Engineer: The target is a polyketide cyclase from Actinomycetota, and the design is a 63-residue minibinder.

Target sequence: MADEYVFIDEWDVDAPLEAVFDALADARTYPEWWRPVYIAVQADCPPQVGCVSRHEFKGRLPYHLKTRSEIVRLERPRAFEVSVVGDLTGEGTWTLTPADGKVHVHFDWRVIADRPLLRVLTPVLRPVFRWNHSWSIKRAIEGLEPYARSRGGGAGA

Starting binder: EPPPRTLRGLSERFLRRFAAMEDDDLDEFQEDLLEVFRAAAREHGESEAEARRSPELVNGFAV

In silico complex, binder last:
Amino acid sequence: MADEYVFIDEWDVDAPLEAVFDALADARTYPEWWRPVYIAVQADCPPQVGCVSRHEFKGRLPYHLKTRSEIVRLERPRAFEVSVVGDLTGEGTWTLTPADGKVHVHFDWRVIADRPLLRVLTPVLRPVFRWNHSWSIKRAIEGLEPYARSRGGGAGA
Amino acid sequence: EPPPRTLRGLSERFLRRFAAMEDDDLDEFQEDLLEVFRAAAREHGESEAEARRSPELVNGFAV
Repeated sequence: MADEYVFIDEWDVDAPLEAVFDALADARTYPEWWRPVYIAVQADCPPQVGCVSRHEFKGRLPYHLKTRSEIVRLERPRAFEVSVVGDLTGEGTWTLTPADGKVHVHFDWRVIADRPLLRVLTPVLRPVFRWNHSWSIKRAIEGLEPYARSRGGGAGA
Repeated sequence: EPPPRTLRGLSERFLRRFAAMEDDDLDEFQEDLLEVFRAAAREHGESEAEARRSPELVNGFAV
């Protein structure tokens, strides 16, 4: 039986809905605001179903990983879903809900632990996995709001 | 006194040191993590190459 790890993260962003969505859905923006997790992102297409972006990123440890992320569902400005392969296999679902003048972000990240030693060590390493993911999400929480506000909230209105 | 070399001993030592880890301890953390994967590989018949590669994939749980 393949082990699947599910991480659910929720937070509020005080920025225009479309700006928040566009920052999240266009992974090419990640190196600007999701630092230092995302080192480089390359894509030959705008955010759309079937668009593949190539990611170089790191967690808390100094190792860089390379993946390819494909948008498999896109419902601007409310939701999108990605399928990720490469150094890891995972699925991410982003859902945005307007609430009290802010944007509520819900992120469902699922990683499949199909490597033998990762499966063996799950009971030992579960707190490390959670810490690593939480560290990465905290970087997103810190970076997304200022970025989205600079793109949509302050200049164009 | 040298740390236990069994998977259980290395894992217990690793978790204690992880709980106390500060930002400047990452080099020791990486070494400890690799030793845990090597012990797991020995006990479960996996290769040294799999053991050396597995710590890097822990970062995949980041996003």

What is the site like?

Analyst: It combines a largely hydrophobic helical stretch, from target P116 to S136, with nearby strands and loops bearing aromatic and charged side chains. All the structures and binding outcomes here are computed, and none is measured.

Engineer: The first mutant changes E to F at position 56, in the binder's third helix, where the glutamate lies against target Y63. What happens?

Analyst: Predicted binding is weaker than at the start. The phenylalanine meets target F129 instead, the binder shifts, and its Q30 loses a hydrogen bond to target Y63. The ring may reach its new partner at the expense of the overall fit.

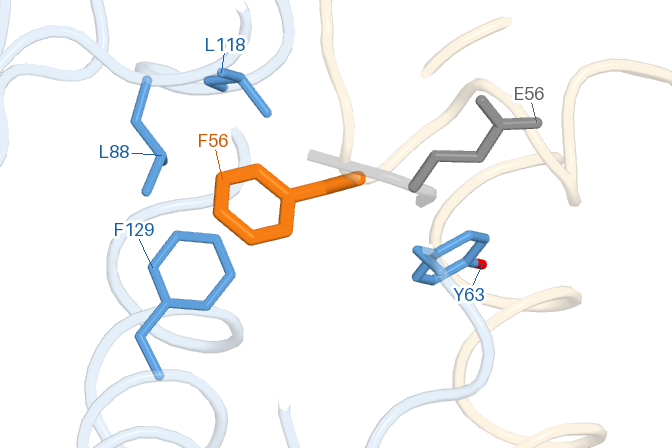
E to F at position 56, with the old side chain gray, the new one orange, and target Y63, L88, L118 and F129 blue. Throughout, dashed lines are the polar contacts of just the one model drawn; a bond that most other predictions lack is treated as absent in the text.

Engineer: What about Q to I at position 30 with E to Y at position 46? Binder Q30, in the second helix, touches target P62 and hydrogen bonds to Y63, while loop residue E46 touches target P116 and L117.

Analyst: The modelled interaction gets weaker. The isoleucine keeps only P62 and the tyrosine only L117, and binder S11 and L15 leave target V124. Those losses may add up, but neither mutation can be blamed alone.

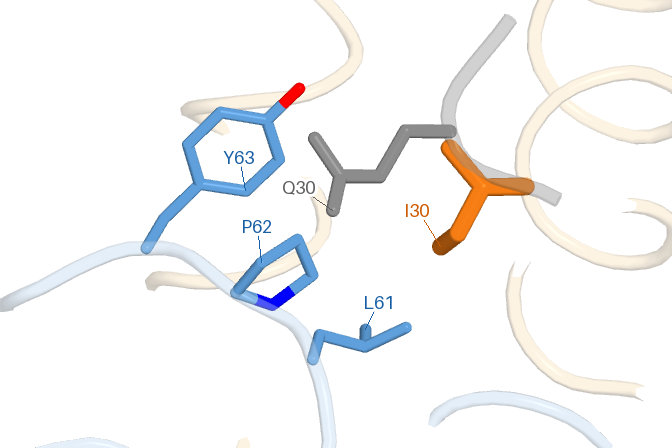
Q to I at position 30, beside target L61, P62 and Y63.

Engineer: And R to S at position 53? This third-helix arginine sits near target R115, another positive charge.

Analyst: It makes predicted binding weaker. Serine finds no lasting partner, and contacts elsewhere go, including binder F61 with target F7. Any relief from repulsion apparently fails to compensate.

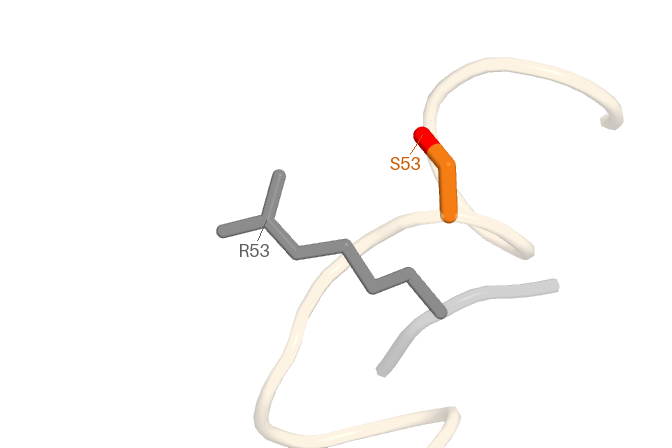
R to S at position 53, with the old binder overlaid on the new pose.

Engineer: In the first helix, binder F14 rests on target L125 and V128. How does F to L at position 14 fare?

Analyst: The modelled interaction gets weaker. Leucine holds only L125, and the binder moves, losing contact with target V124 and the Q30 hydrogen bond to target Y63. In this sequence, the ring may help seat the binder.

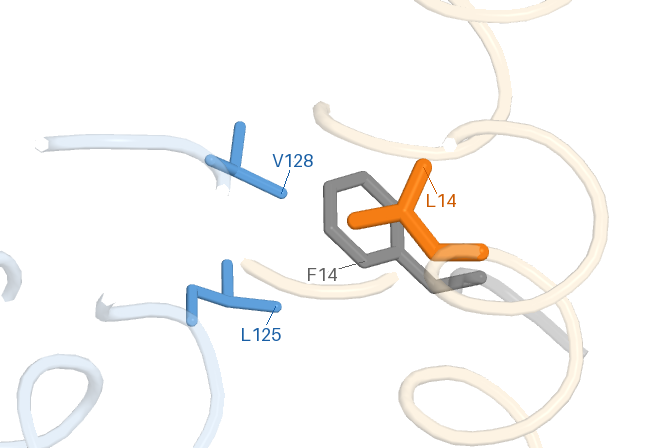
F to L at position 14, near target L125 and V128.

Engineer: Next is E to D at position 48, a third-helix residue with no consistent target contact.

Analyst: Predicted binding is stronger, and this becomes the best design so far. Aspartate has no consistent contact either, and binder Q30 loses some packing against target Y63. The contacts don't explain the gain.

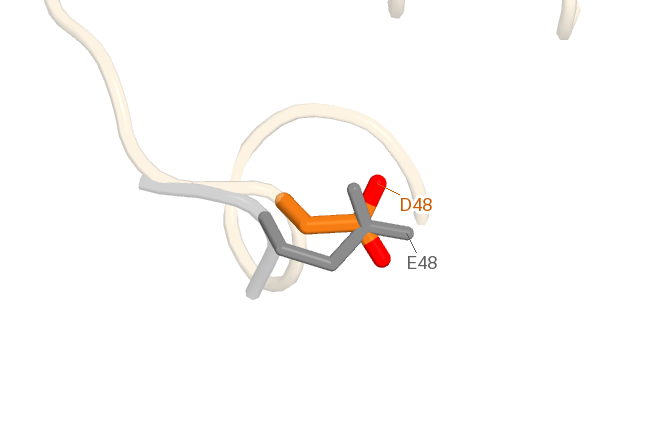
E to D at position 48, with no target residue near enough to show.

Engineer: With D48 carried forward, what does F to L at position 14 do? The ring now touches target V124 and V128.

Analyst: The modelled interaction gets much weaker. Leucine settles on target L125 as the binder shifts. Binder D23 loses its salt bridge to target R60, and binder Q30 its hydrogen bond to target Y63, so the cost probably extends well beyond the mutated site.

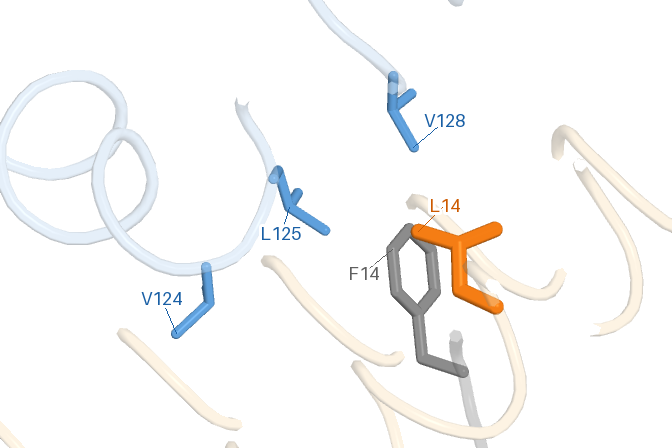
F to L at position 14, with target V124, L125 and V128.

Engineer: What about D to S at position 23, the second-helix aspartate that pairs with target R60?

Analyst: Predicted binding is far weaker. Serine makes no stable contact, the pose changes, and binder F29 comes off target V128 and W131. The salt bridge, which a neutral serine cannot form, likely helps position this helix.

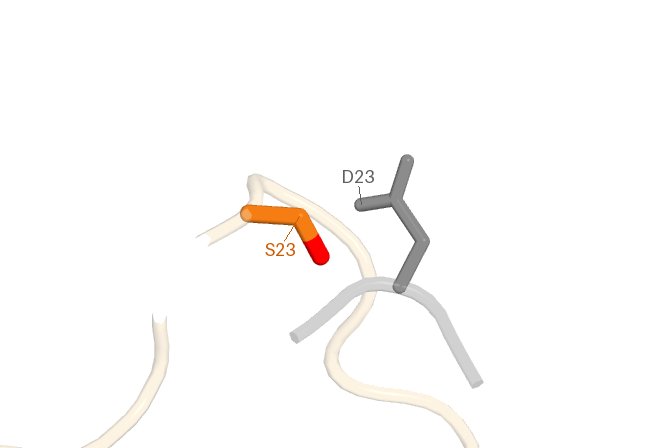
D to S at position 23, with the earlier binder superimposed on the new pose.

Engineer: Now take E to Y at position 46 with P to A at position 55. The glutamate touches target P116 and L117, and the third-helix proline grazes target L61 and Y63.

Analyst: Together they make the modelled interaction stronger, so both join D48 in the best design so far. Tyrosine keeps P116 and L117, alanine just brushes Y63, and binder S54 gains target L117. The ring may cover that nonpolar patch better, and alanine generally suits a helix better than proline, but their contributions aren't separated.

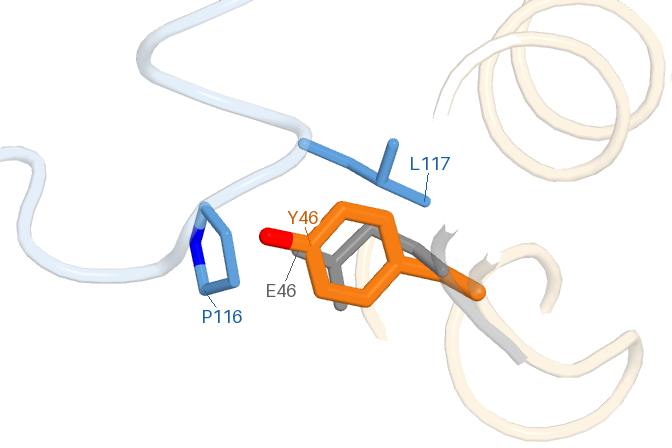
E to Y at position 46, next to target P116 and L117.

Engineer: On that design, binder F14 still touches target V124 and V128. What comes of F to L at position 14?

Analyst: Here predicted binding is stronger, and L14 is carried forward in the best design so far. Leucine only skims target L125, while binder L33 gains that residue and the backbone of binder F61 hydrogen bonds to target H133. The mutations at 46 and 55 may let the binder accept a smaller side chain without the earlier shifts.

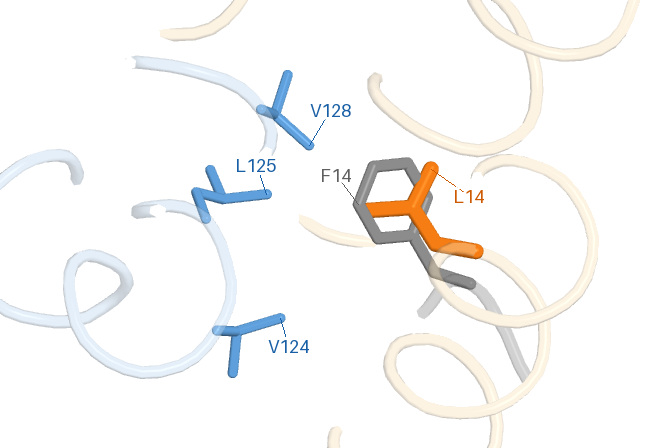
F to L at position 14, alongside target V124, L125 and V128.

Engineer: Consider Q to F at position 30 with F to Y at position 61. The glutamine touches target P62 and bonds to Y63. The third-helix phenylalanine sits among target Y5, F7, V111 and F129.

Analyst: The modelled interaction gets far weaker. Binder F30 touches Y63 without a hydrogen bond, and binder Y61 loses F7 and the backbone bond to target H133. A hydroxyl may suit that hydrophobic pocket poorly, though either mutation could be responsible.

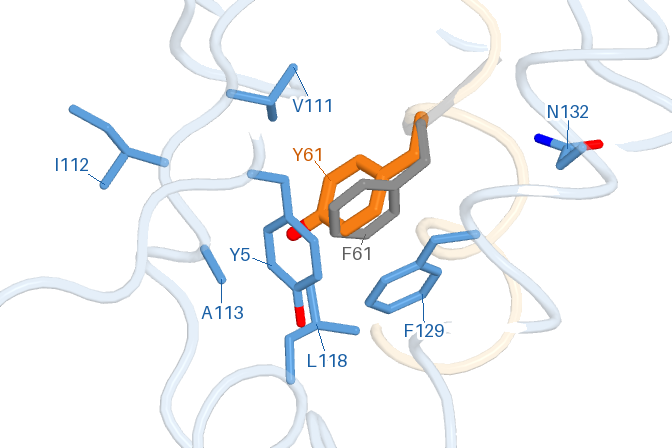
F to Y at position 61, among target residues including Y5, V111 and F129.

Engineer: And R to W at position 53? The arginine now forms a salt bridge with target D87, while still near target R115.

Analyst: Predicted binding is about the same, so arginine stays. Tryptophan lies against target L65 and D87, perhaps making up in packing what it gives up in charge pairing.

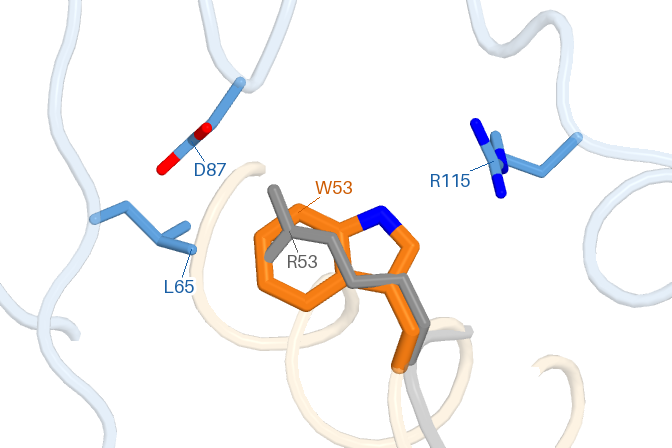
R to W at position 53, with target L65, D87 and R115.

Engineer: Binder N59, in the third helix, touches target G59 and L65 and hydrogen bonds to target N132 and the backbone of L61 and Y63. What does N to T at position 59 do?

Analyst: Much weaker predicted binding results. Threonine touches target K58, Y63 and L65 and bonds to N132 through its own backbone, but the bonds to the target loop vanish. Its short, branched side chain probably cannot reproduce the amide's reach and geometry.

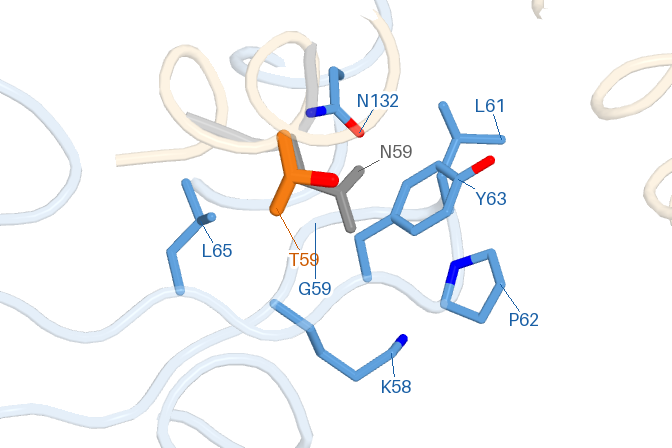
N to T at position 59, with target residues including K58, L61, Y63 and N132.

Engineer: How about A to L at position 62? This third-helix alanine touches target N132, and its backbone bonds to target S136.

Analyst: The modelled interaction gets weaker. Leucine reaches target F57, G59 and S136, and its backbone bond switches to target W109. Binder V58 loses its bond to N132, suggesting that the extra bulk disturbs the neighbouring hydrogen bonds.

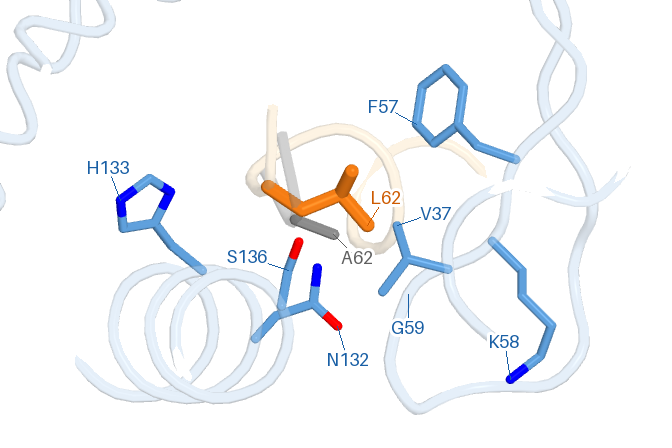
A to L at position 62, amid target residues including F57, G59, N132 and S136.

Engineer: Binder L14 makes only glancing contact with target L125. What happens with L to Q at position 14?

Analyst: Predicted binding is much weaker. Glutamine has no settled partner, and binder F18 loses target P127 and W131. A polar residue beside this greasy surface may change how the first helix lies.

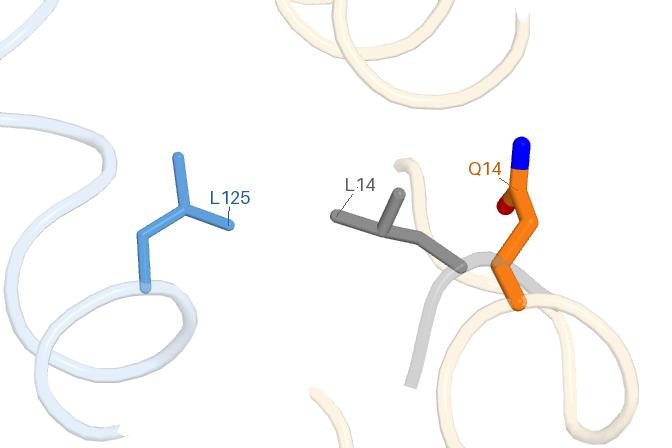
L to Q at position 14, near target L125.

Engineer: Another mutant has A to S at position 40 and N to L at position 59. The second-helix alanine touches target L121, and the asparagine bonds to the target loop and N132.

Analyst: The modelled interaction gets much weaker. Serine keeps L121, while leucine touches target L61 and Y63 without hydrogen bonds. Losing the amide is a plausible cause, as with threonine, but the serine may contribute.

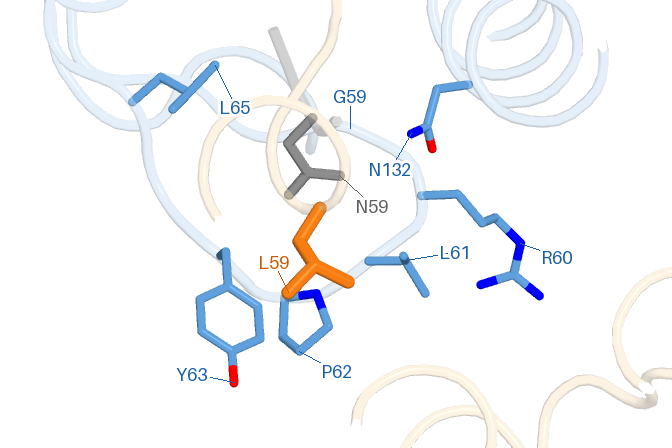
N to L at position 59, with target residues including L61, Y63 and N132.

Engineer: What of L to K at position 14, replacing the leucine that brushes target L125?

Analyst: That leaves predicted binding far weaker. Lysine finds no regular contact, binder S11 and L15 lose target V124, and binder F18 loses target P127. Like glutamine, it seems too polar for this face of the helix.

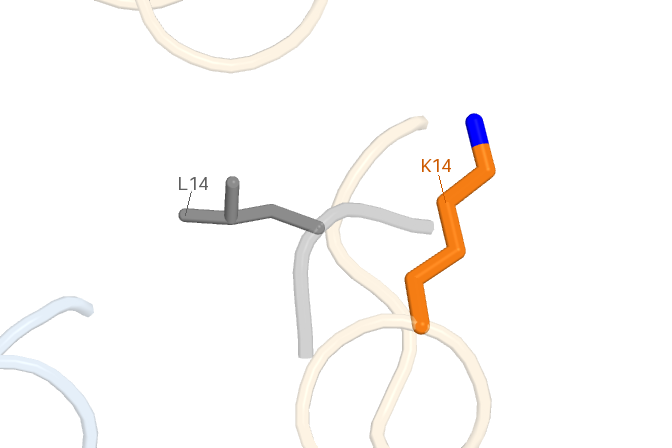
L to K at position 14, with the old binder placed over the new pose.

Engineer: And Q to I at position 30 alone? The glutamine still touches target P62 and hydrogen bonds to Y63.

Analyst: The modelled interaction is essentially unchanged, and glutamine stays. Isoleucine rests on target L61 and P62, so nonpolar contact may offset the missing bond in this design.

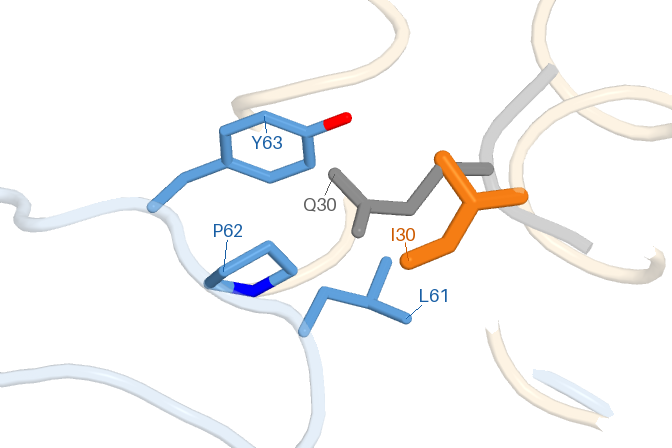
Q to I at position 30, facing target L61, P62 and Y63.

Engineer: What about E to V at position 50 with E to K at position 56? In the third helix, binder E50 forms a salt bridge with target R115, and binder E56 touches target Y63.

Analyst: Predicted binding is weaker. Valine hardly reaches target L117, lysine keeps Y63, and the E50 bridge disappears along with the one between binder R53 and target D87. Disrupted charge pairing is a likely cause, though neither mutation is isolated.

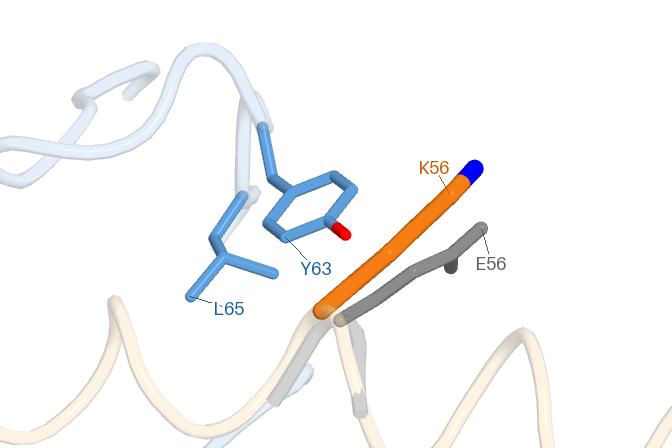
E to K at position 56, beside target Y63 and L65.

Engineer: Which design is best overall?

Analyst: The one with F to L at position 14, E to Y at position 46, E to D at position 48 and P to A at position 55. Its predicted binding is far stronger than at the start, and its interface is modelled with confidence.

Final binder: EPPPRTLRGLSERLLRRFAAMEDDDLDEFQEDLLEVFRAAAREHGYSDAEARRSAELVNGFAV

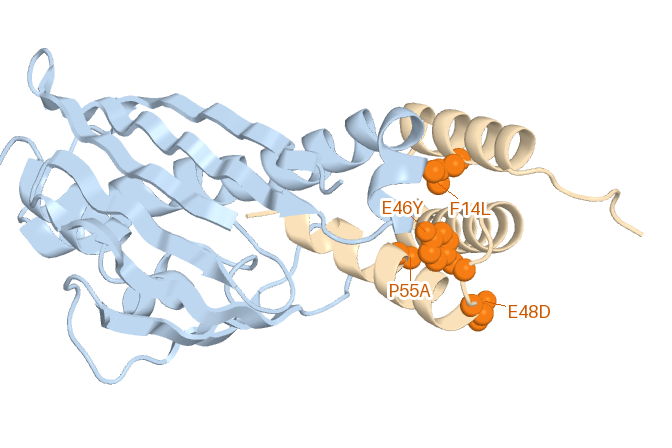
The final complex, with the target pale blue, the binder pale orange and the side chains that differ from the start as orange spheres.

Engineer: So what does this target want from a binder?

Analyst: The predictions favor hydrophobic cover for its helical stretch: binder F18 on target V128 and W131, binder L33 and F37 on the target's leucines, and binder Y46 on target P116 and L117. Binder F61 fills the pocket by target Y5, F7 and F129. Position 14 needs a hydrophobic side chain, with the choice of leucine or phenylalanine depending on the rest of the sequence.

They also favor specific polar partners: asparagine at binder position 59 for the target loop's backbone, aspartate at 23 for target R60, and possibly glutamate at 50 for target R115. Binder position 30 can take glutamine or isoleucine, and 53 arginine or tryptophan. They argue against polar residues at 14, serine at 23 or 53, phenylalanine at 56, losing the amide at 59, and leucine's bulk at 62.